How can a small helical protein grip a surface made of loops, where greasy side chains lie among charges and polar backbone groups? Covering such a site displaces water, and any polar group buried without a partner carries a cost. This is the problem posed to a 77-residue minibinder by the NlpC/P60 domain of tail tip assembly protein K from an Escherichia phage.

Target sequence: VSWPEGDLRTIQPRGELPLLERPFVLGHFDCWGLVMSYFRQTHGIELHDYRVDYPWWENSYPDNFYQDCWYECGFREFDGPPQEGDLVIMQVQADKWNHAGILLEGNMLLHHLYGHLSQRVPYGGYWQERTMKIVRYK

Starting binder: SKKLLKEFERVAKKFFRAAKNGEDYTKYLKELADIIEKYGVKSELLRALAKMLEEHKDSSYTAEPIVEQMLQDIKNQ

Predicted structure:
């Protein structure tokens, strides 16, 4: 089931921000925060909160959340093609897997890149080329 | 600009002090958002953050990280 575009821009119950056009606030409204919001708003699932307010993806920090934690968060590898709701884990101009988004219907990627508003973009090309793993909740 | 940063910093300090002391800071959030409009800031990111401050009372998020991010973004303009 896909989300209508209008619902992605509508303020959600309990005063939560819509999934699109969120301003970026590291540790709060960031890459993982958008994924958490997607699962909460779409499926009623509360994912573990890995958000920190420092640039953990830099080599000086020991953290490696997306590579190390997707399994314990409830995601699993799968056979077959990706589908709506899958978590796309990417490496974007960094030595660690530093970015993640949600695959949507129509081969679109819902994601929130540092310094940008959250957006829905075509997944193919740039984002697909930087994908390290796609995993599925339960 | 330098005037934008100075004015925003002055009000932000009042906001942070009020928040730390458990005082009502609602007026400072309104002021901070108004400053963004007053200077005609074109950054979509800063305008979106200002809107979050205006909607804060109806939200589940806290204001301090938003104000901190706005300060950083203004400095980096």
């Amino acid at each position: 089931v896909s989300w209508p575009e209008g619902d992605l821009r509508t303020i959600q119950p309990r005063g939560e921000l819509p999934l699109l056009e969120r301003p970026f606030v590291l540790g709060h409204f960031d890459c993982w925060g958008l994924v958490m919001s997607y699962f909460r708003q779409t499926h009623g699932i509360e994912l573990h909160d890995y958000r920190v307010d420092y640039p953990w993806w830099e080599n000086s920090y020991p953290d490696n959340f997306y590579q190390d934690c997707w399994y314990e968060c409830g995601f699993r590898e799968f056979d077959g093609p990706p589908q709506e709701g899958d978590l796309v884990i990417m490496q974007v101009q960094a030595d660690k897997w530093n970015h993640a988004g949600i695959l949507l219907e129509g081969n679109m990627l819902l994601h929130h890149l540092y310094g940008h508003l959250s957006q829905r973009v075509p997944y193919g090309g740039y984002w697909q080329e930087r994908t390290m793993k796609i995993v599925r909740y339960k | 600009s330098k005037k934008l940063l100075k004015e925003f910093e002055r009000v932000a300090k009042k906001f942070f002090r009020a928040a730390k002391n458990g005082e009502d800071y609602t007026k400072y959030l309104k002021e901070l958002a108004d400053i963004i409009e007053k200077y005609g800031v074109k950054s979509e990111l800063l305008r979106a953050l200002a809107k979050m401050l205006e909607e804060h009372k109806d939200s589940s998020y806290t204001a301090e990280p938003i104000v901190e991010q706005m300060l950083q973004d203004i400095k980096n303009q």

All structures and outcomes here are computed rather than measured, and real binding may differ. Each trial makes substitutions in the reference, the best binder so far.

## Trial 1: Position 65

Does P65→H make a better or a worse binder?

Neither; it is predicted to stay comparable. In helix 4, proline rests against target H28. Histidine, in a different pose, touches target L17 and hydrogen-bonds to the R14 backbone, apparently an even trade. The start remains the reference.

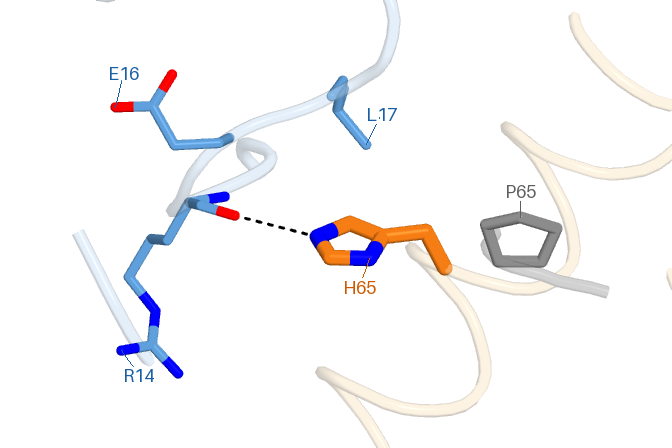
P65→H near target R14, E16 and L17, with the old binder overlaid on the new pose (old side chain gray, new orange, target blue). In every panel, a dashed line is a polar contact in that particular model; the text counts only contacts that most of the models share.

## Trial 2: Positions 52 and 65

What does M52→V/P65→S mean for target engagement?

Far weaker predicted engagement, so both are dropped. Methionine meets target P23 and F29, and proline meets H28. The variant cannot be placed reliably on the target, leaving no new contacts to explain the loss.

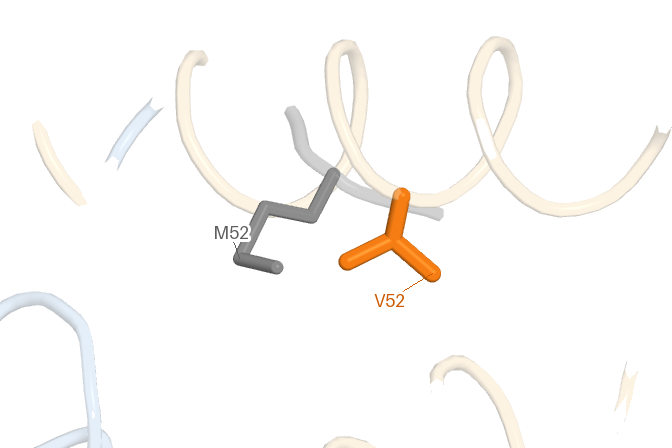
M52→V, with the old binder overlaid on the new pose.

## Trial 3: Positions 45 and 49

What would you expect L45→N/L49→S to do to binding?

It is expected to strengthen it greatly, and both substitutions are kept. The two helix 3 leucines lie against target P23. In a shifted pose, serine only grazes it, while asparagine meets target P23, F24 and G115 and hydrogen-bonds to the F24 backbone. An amide suits an exposed loop edge, though this trial cannot apportion the credit.

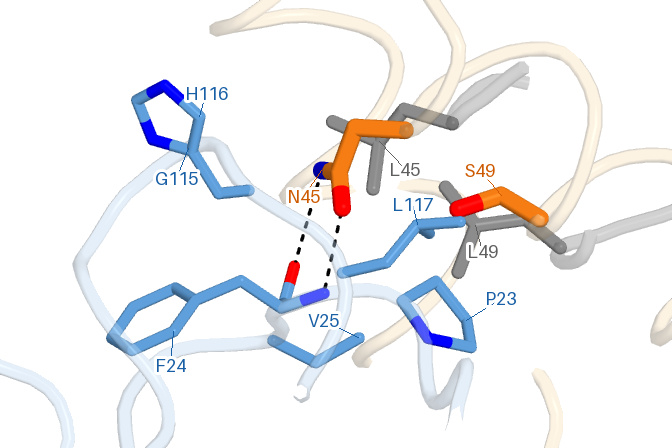
L45→N/L49→S beside target P23, F24 and G115.

## Trial 4: Positions 49, 52 and 61

Is the S49→L/M52→L/Y61→D variant a weaker or stronger partner?

Stronger, as modelled, and it becomes the reference. Binder L49 restores packing against target P23, and binder Q69 gains target F24. Position 52 keeps only P23, as both it and position 61 give up target L17 and F29. Covering the proline ring may outweigh those losses.

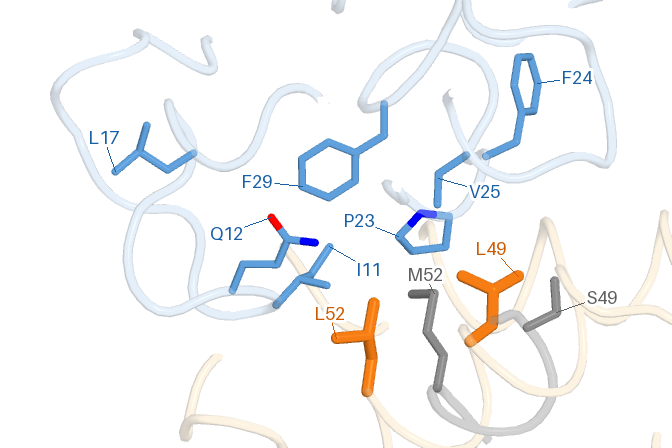
S49→L/M52→L near target L17, P23 and F29.

## Trial 5: Positions 49, 56 and 61

Which binds more tightly, L49→S/H56→Y/D61→Y or the reference?

The reference, by prediction, so it stays. Serine largely lets go of target P23, and binder Q69 loses target F24. Binder Y56, like the histidine, finds no lasting partner. New contacts from binder Y61 to target L17 and F29, and from binder S60 to the target G15 backbone, apparently fail to compensate.

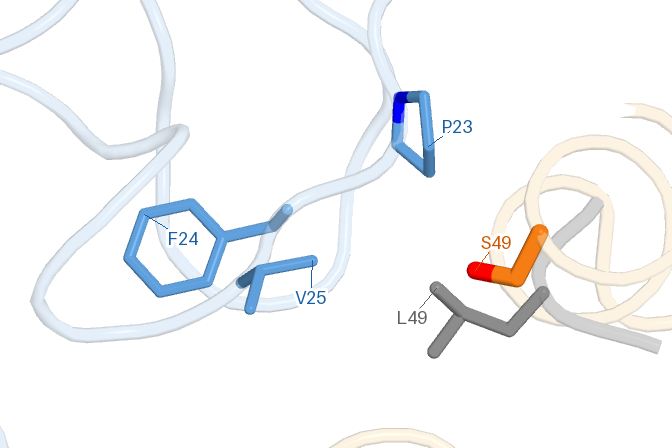
L49→S beside target P23, F24 and V25.

## Trial 6: Positions 49 and 56

True or false: L49→S/H56→Y changes binding very little?

False; predicted binding deteriorates, and neither is kept. Tyrosine now reaches target P13 and F29, and binder E55 forms a salt bridge with target R14. However, serine again only brushes target P23, and binder N45 and Q69 lose their packing against target F24, which may matter more.

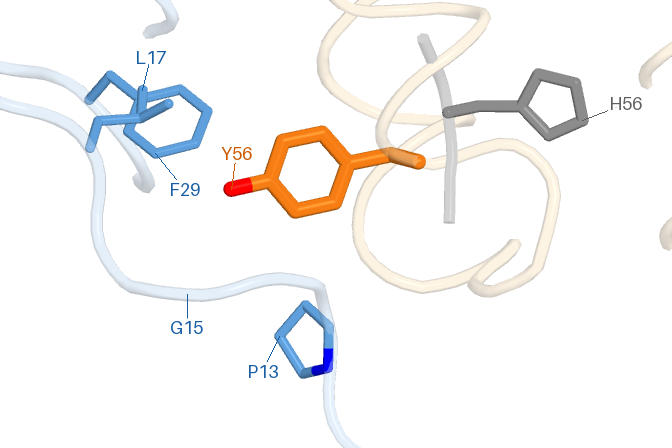
H56→Y near target P13 and F29, with the old binder overlaid on the new pose.

## Trial 7: Positions 20, 52 and 66

Does K20→D/L52→V/I66→N make a better or a worse binder?

A far worse one, as computed, so the reference stands. The pose changes, with position 52 leaving target P23 for L17 and F29. Position 66 loses its faint touch on target V25, and position 20 stays off the interface. Replacing isoleucine with polar asparagine might also loosen the binder's own packing.

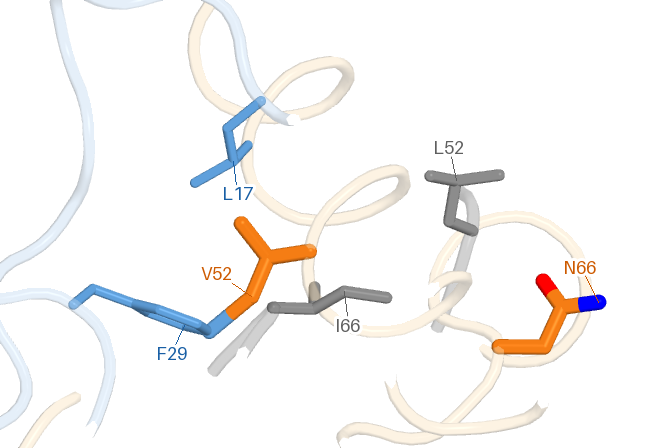
L52→V/I66→N with target L17 and F29, the old binder overlaid on the new pose.

## Trial 8: Positions 56 and 61

How does H56→Y/D61→Y affect target engagement?

Little change is predicted, and neither is adopted. As the pose shifts, previously idle position 61 meets target G15, L17 and F29 and hydrogen-bonds to the G15 backbone, while position 56 stays unengaged. Repulsion between binder E55 and target E5 may offset the gains. Trial 5 differs only by also having L49→S, which implicates serine in that loss.

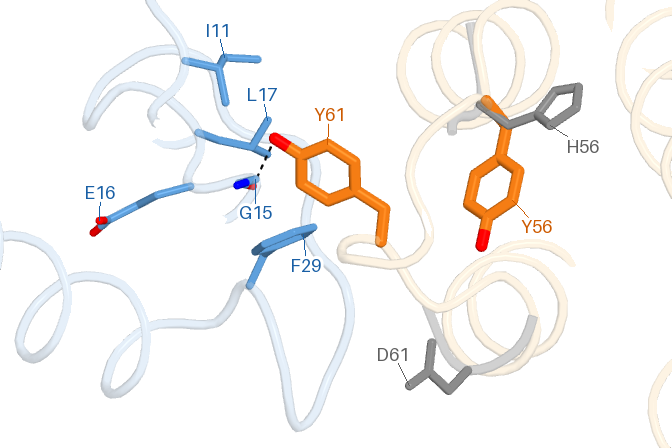
H56→Y/D61→Y near target G15, L17 and F29, with the old binder overlaid on the new pose.

## Trial 9: Positions 45, 62 and 69

What should N45→L/T62→Q/Q69→Y do to binding strength, if anything?

It is predicted to weaken it greatly, and the set is discarded. In the reference, N45 hydrogen-bonds to the target F24 backbone, and Q69 to target Y114 and the L26 backbone; binder T62 has no regular partner. The variant has no dependable pose, plausibly because both anchoring amides are gone.

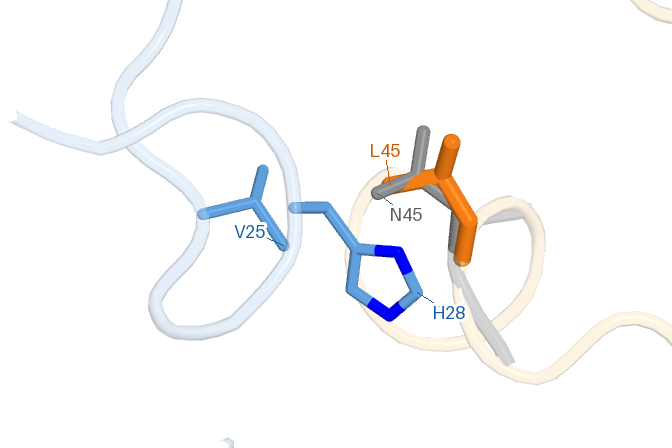
N45→L with target V25 and H28, the old binder overlaid on the new pose.

## Trial 10: Positions 56, 62 and 68

Is the H56→Y/T62→I/E68→K variant a weaker or stronger partner?

Slightly stronger in the prediction, so all three carry forward. None of the old residues holds a steady contact. In a shifted pose, tyrosine skims target Q12, P13, L17 and F29, isoleucine P13 and H28, and lysine D53. These light touches may add up to the small gain.

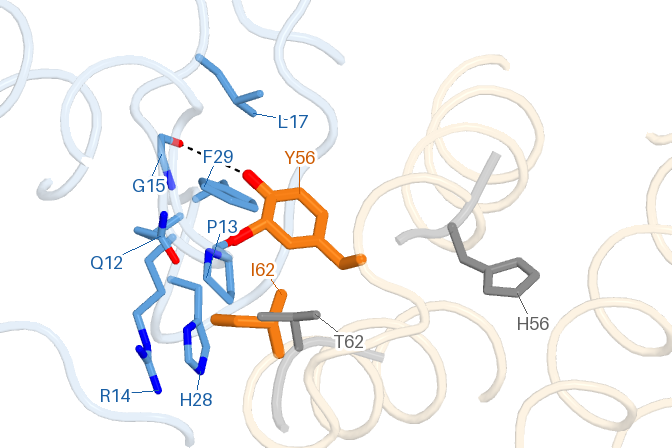
H56→Y/T62→I near target P13, L17, H28 and F29.

## Trial 11: Position 65

Which binds more tightly, P65→A or the reference?

The variant, as modelled, and it becomes the reference. Alanine keeps proline's contact with target H28, while binder L52 exchanges target F29 for L17. The contacts explain little; alanine may help by restoring a backbone NH and favoring a regular helix.

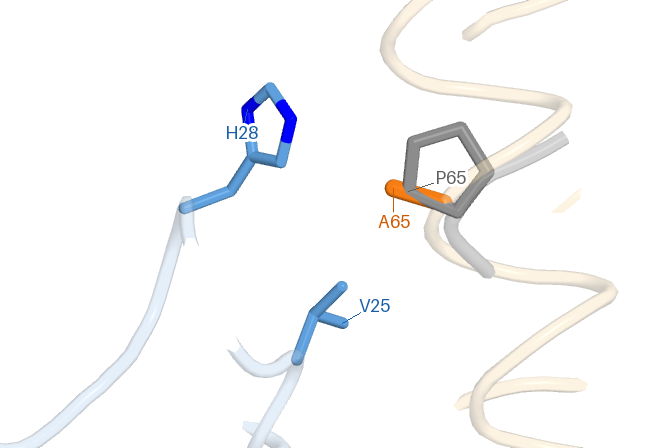
P65→A beside target V25 and H28.

## Trial 12: Positions 44, 52 and 61

True or false: E44→M/L52→V/D61→H changes binding very little?

False; computed binding worsens, and the reference stays. Position 44 still rests on target L117, and position 61 still grazes H28. Valine, however, loses leucine's contact with target L17 and scarcely reaches P23, making it the likeliest cause.

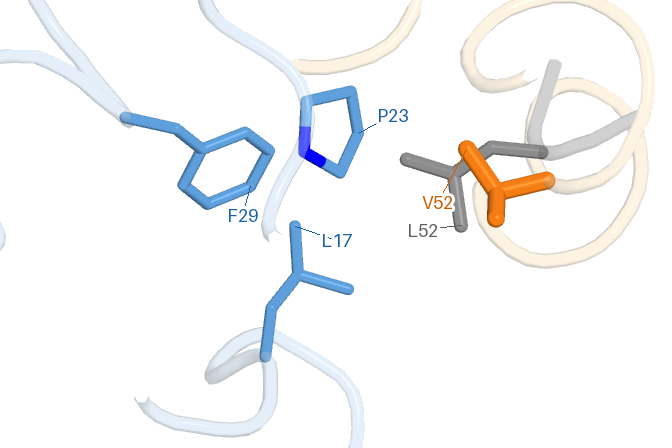
L52→V near target L17, P23 and F29.

## Trial 13: Position 45

Does N45→Q make a better or a worse binder?

Neither; the two are predicted to be comparable, and asparagine stays. Glutamine preserves the packing against target P23, F24 and G115 and the hydrogen bond to the F24 backbone. The amide seems to matter more than the exact length.

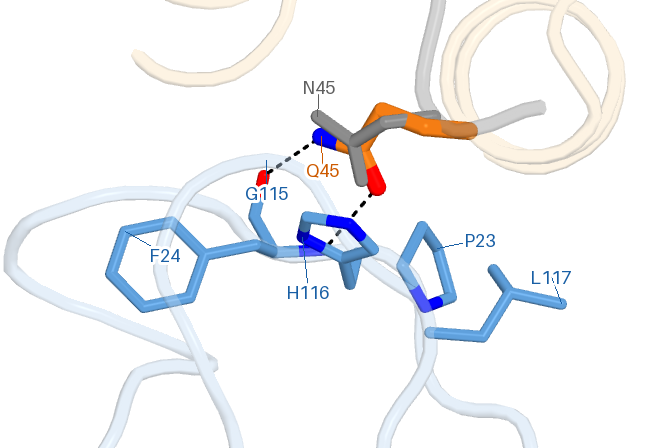
N45→Q beside target P23, F24 and G115.

## Trial 14: Positions 44, 52 and 55

What does E44→L/L52→F/E55→Y mean for target engagement?

Weaker predicted engagement, so none is kept. Position 44 retains target L117, and phenylalanine adds target L8 and F29 to L17 and P23. Position 55 trades a backbone hydrogen bond with target R14 for packing against G6, D7 and L8. Crowding or the lost bond may outweigh the wider contact.

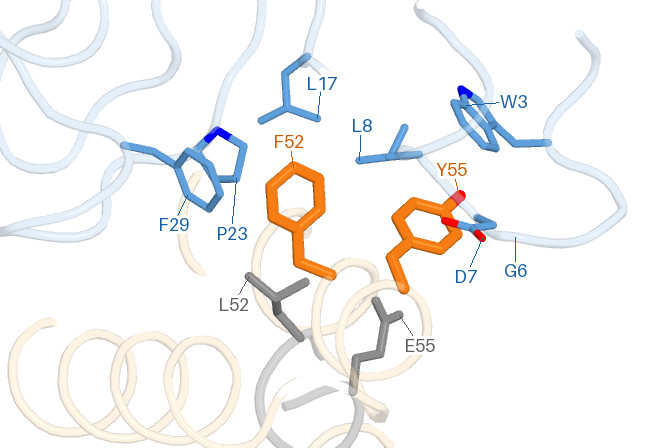
L52→F/E55→Y near target D7, L8, L17, P23 and F29.

## Trial 15: Position 52

What would you expect L52→V alone to do to binding?

It is expected to weaken it, so leucine stays. The shorter valine loses target L17 and most of its hold on P23, and binder Q69 loses its hydrogen bond to target Y114. A new salt bridge from binder D58 to target R14 appears insufficient to make up the difference.

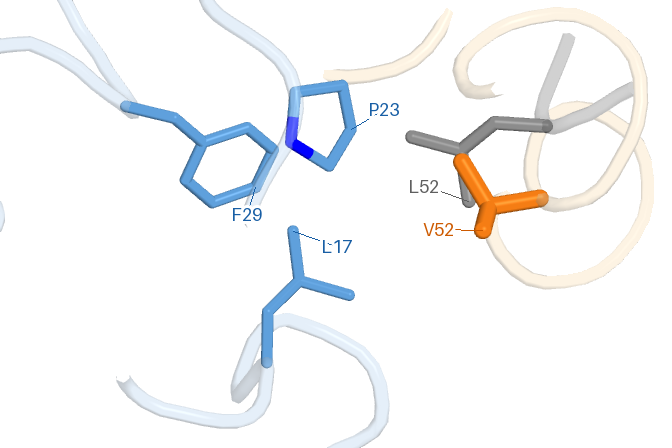
L52→V beside target L17, P23 and F29.

## Trial 16: Positions 43 and 55

Is the S43→N/E55→D variant a weaker or stronger partner?

Neither, by prediction, and the reference is unchanged. Loop position 43 has no lasting contact either way. Position 55 loses its backbone hydrogen bond to target R14, which is either dispensable or balanced by binder L49 and L52 reaching target V25 and I11, respectively.

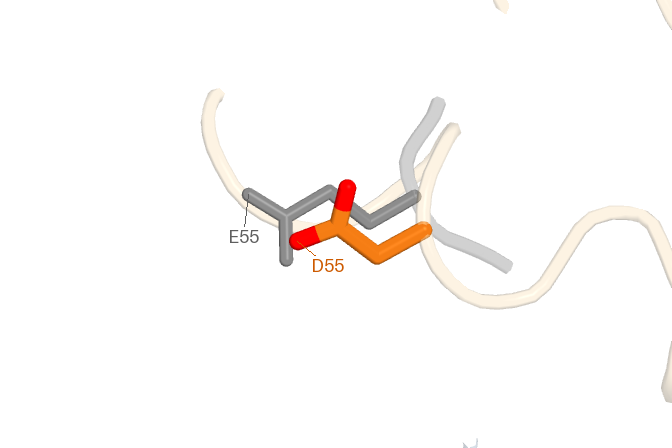
Close-up of E55→D.

## What does this target want from a binder?

The best design overall comes from trial 11 and ranks far above the start, with a confidently predicted interface. It carries L45→N/M52→L/H56→Y/Y61→D/T62→I/P65→A/E68→K.

Final binder: SKKLLKEFERVAKKFFRAAKNGEDYTKYLKELADIIEKYGVKSENLRALAKLLEEYKDSSDIAEAIVKQMLQDIKNQ

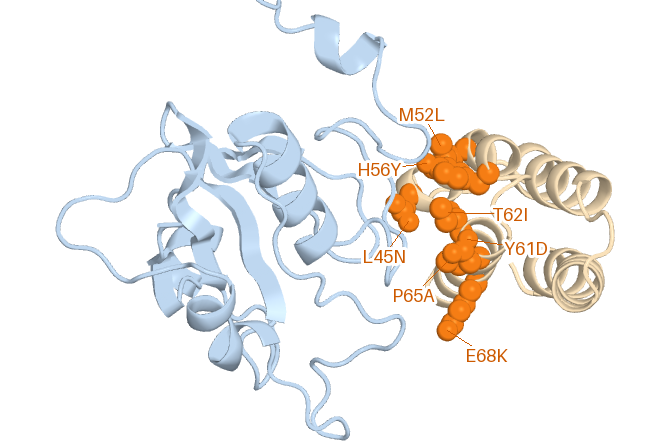
The final complex, with the target pale blue, the binder pale orange and side chains that differ from the start as orange spheres.

The predictions favor a hydrophobic patch flanked by amides that bond to the target's loop backbone. On binder helix 3, A48, L49 and L52 cover target P23, with L52 also reaching L17. Position 45 suits asparagine or glutamine, bonded to the target F24 backbone. On helix 4, Q69 lies against target F24 and V25 and bonds to Y114 and the L26 backbone, although it is never varied alone. At position 65, facing target H28, alanine is preferred to proline. Binder E44, E55 and Y56 complete the rim against target L117, R14 and F29, respectively.

The predictions disfavor valine at 52, serine in place of leucine at 49 once N45 is present, and the variant that replaces the amides at both 45 and 69. Extra aromatic rings and salt bridges bring no reliable gain, so the favored design keeps its close fit around target P23 and its hydrogen bonds to the neighboring backbone.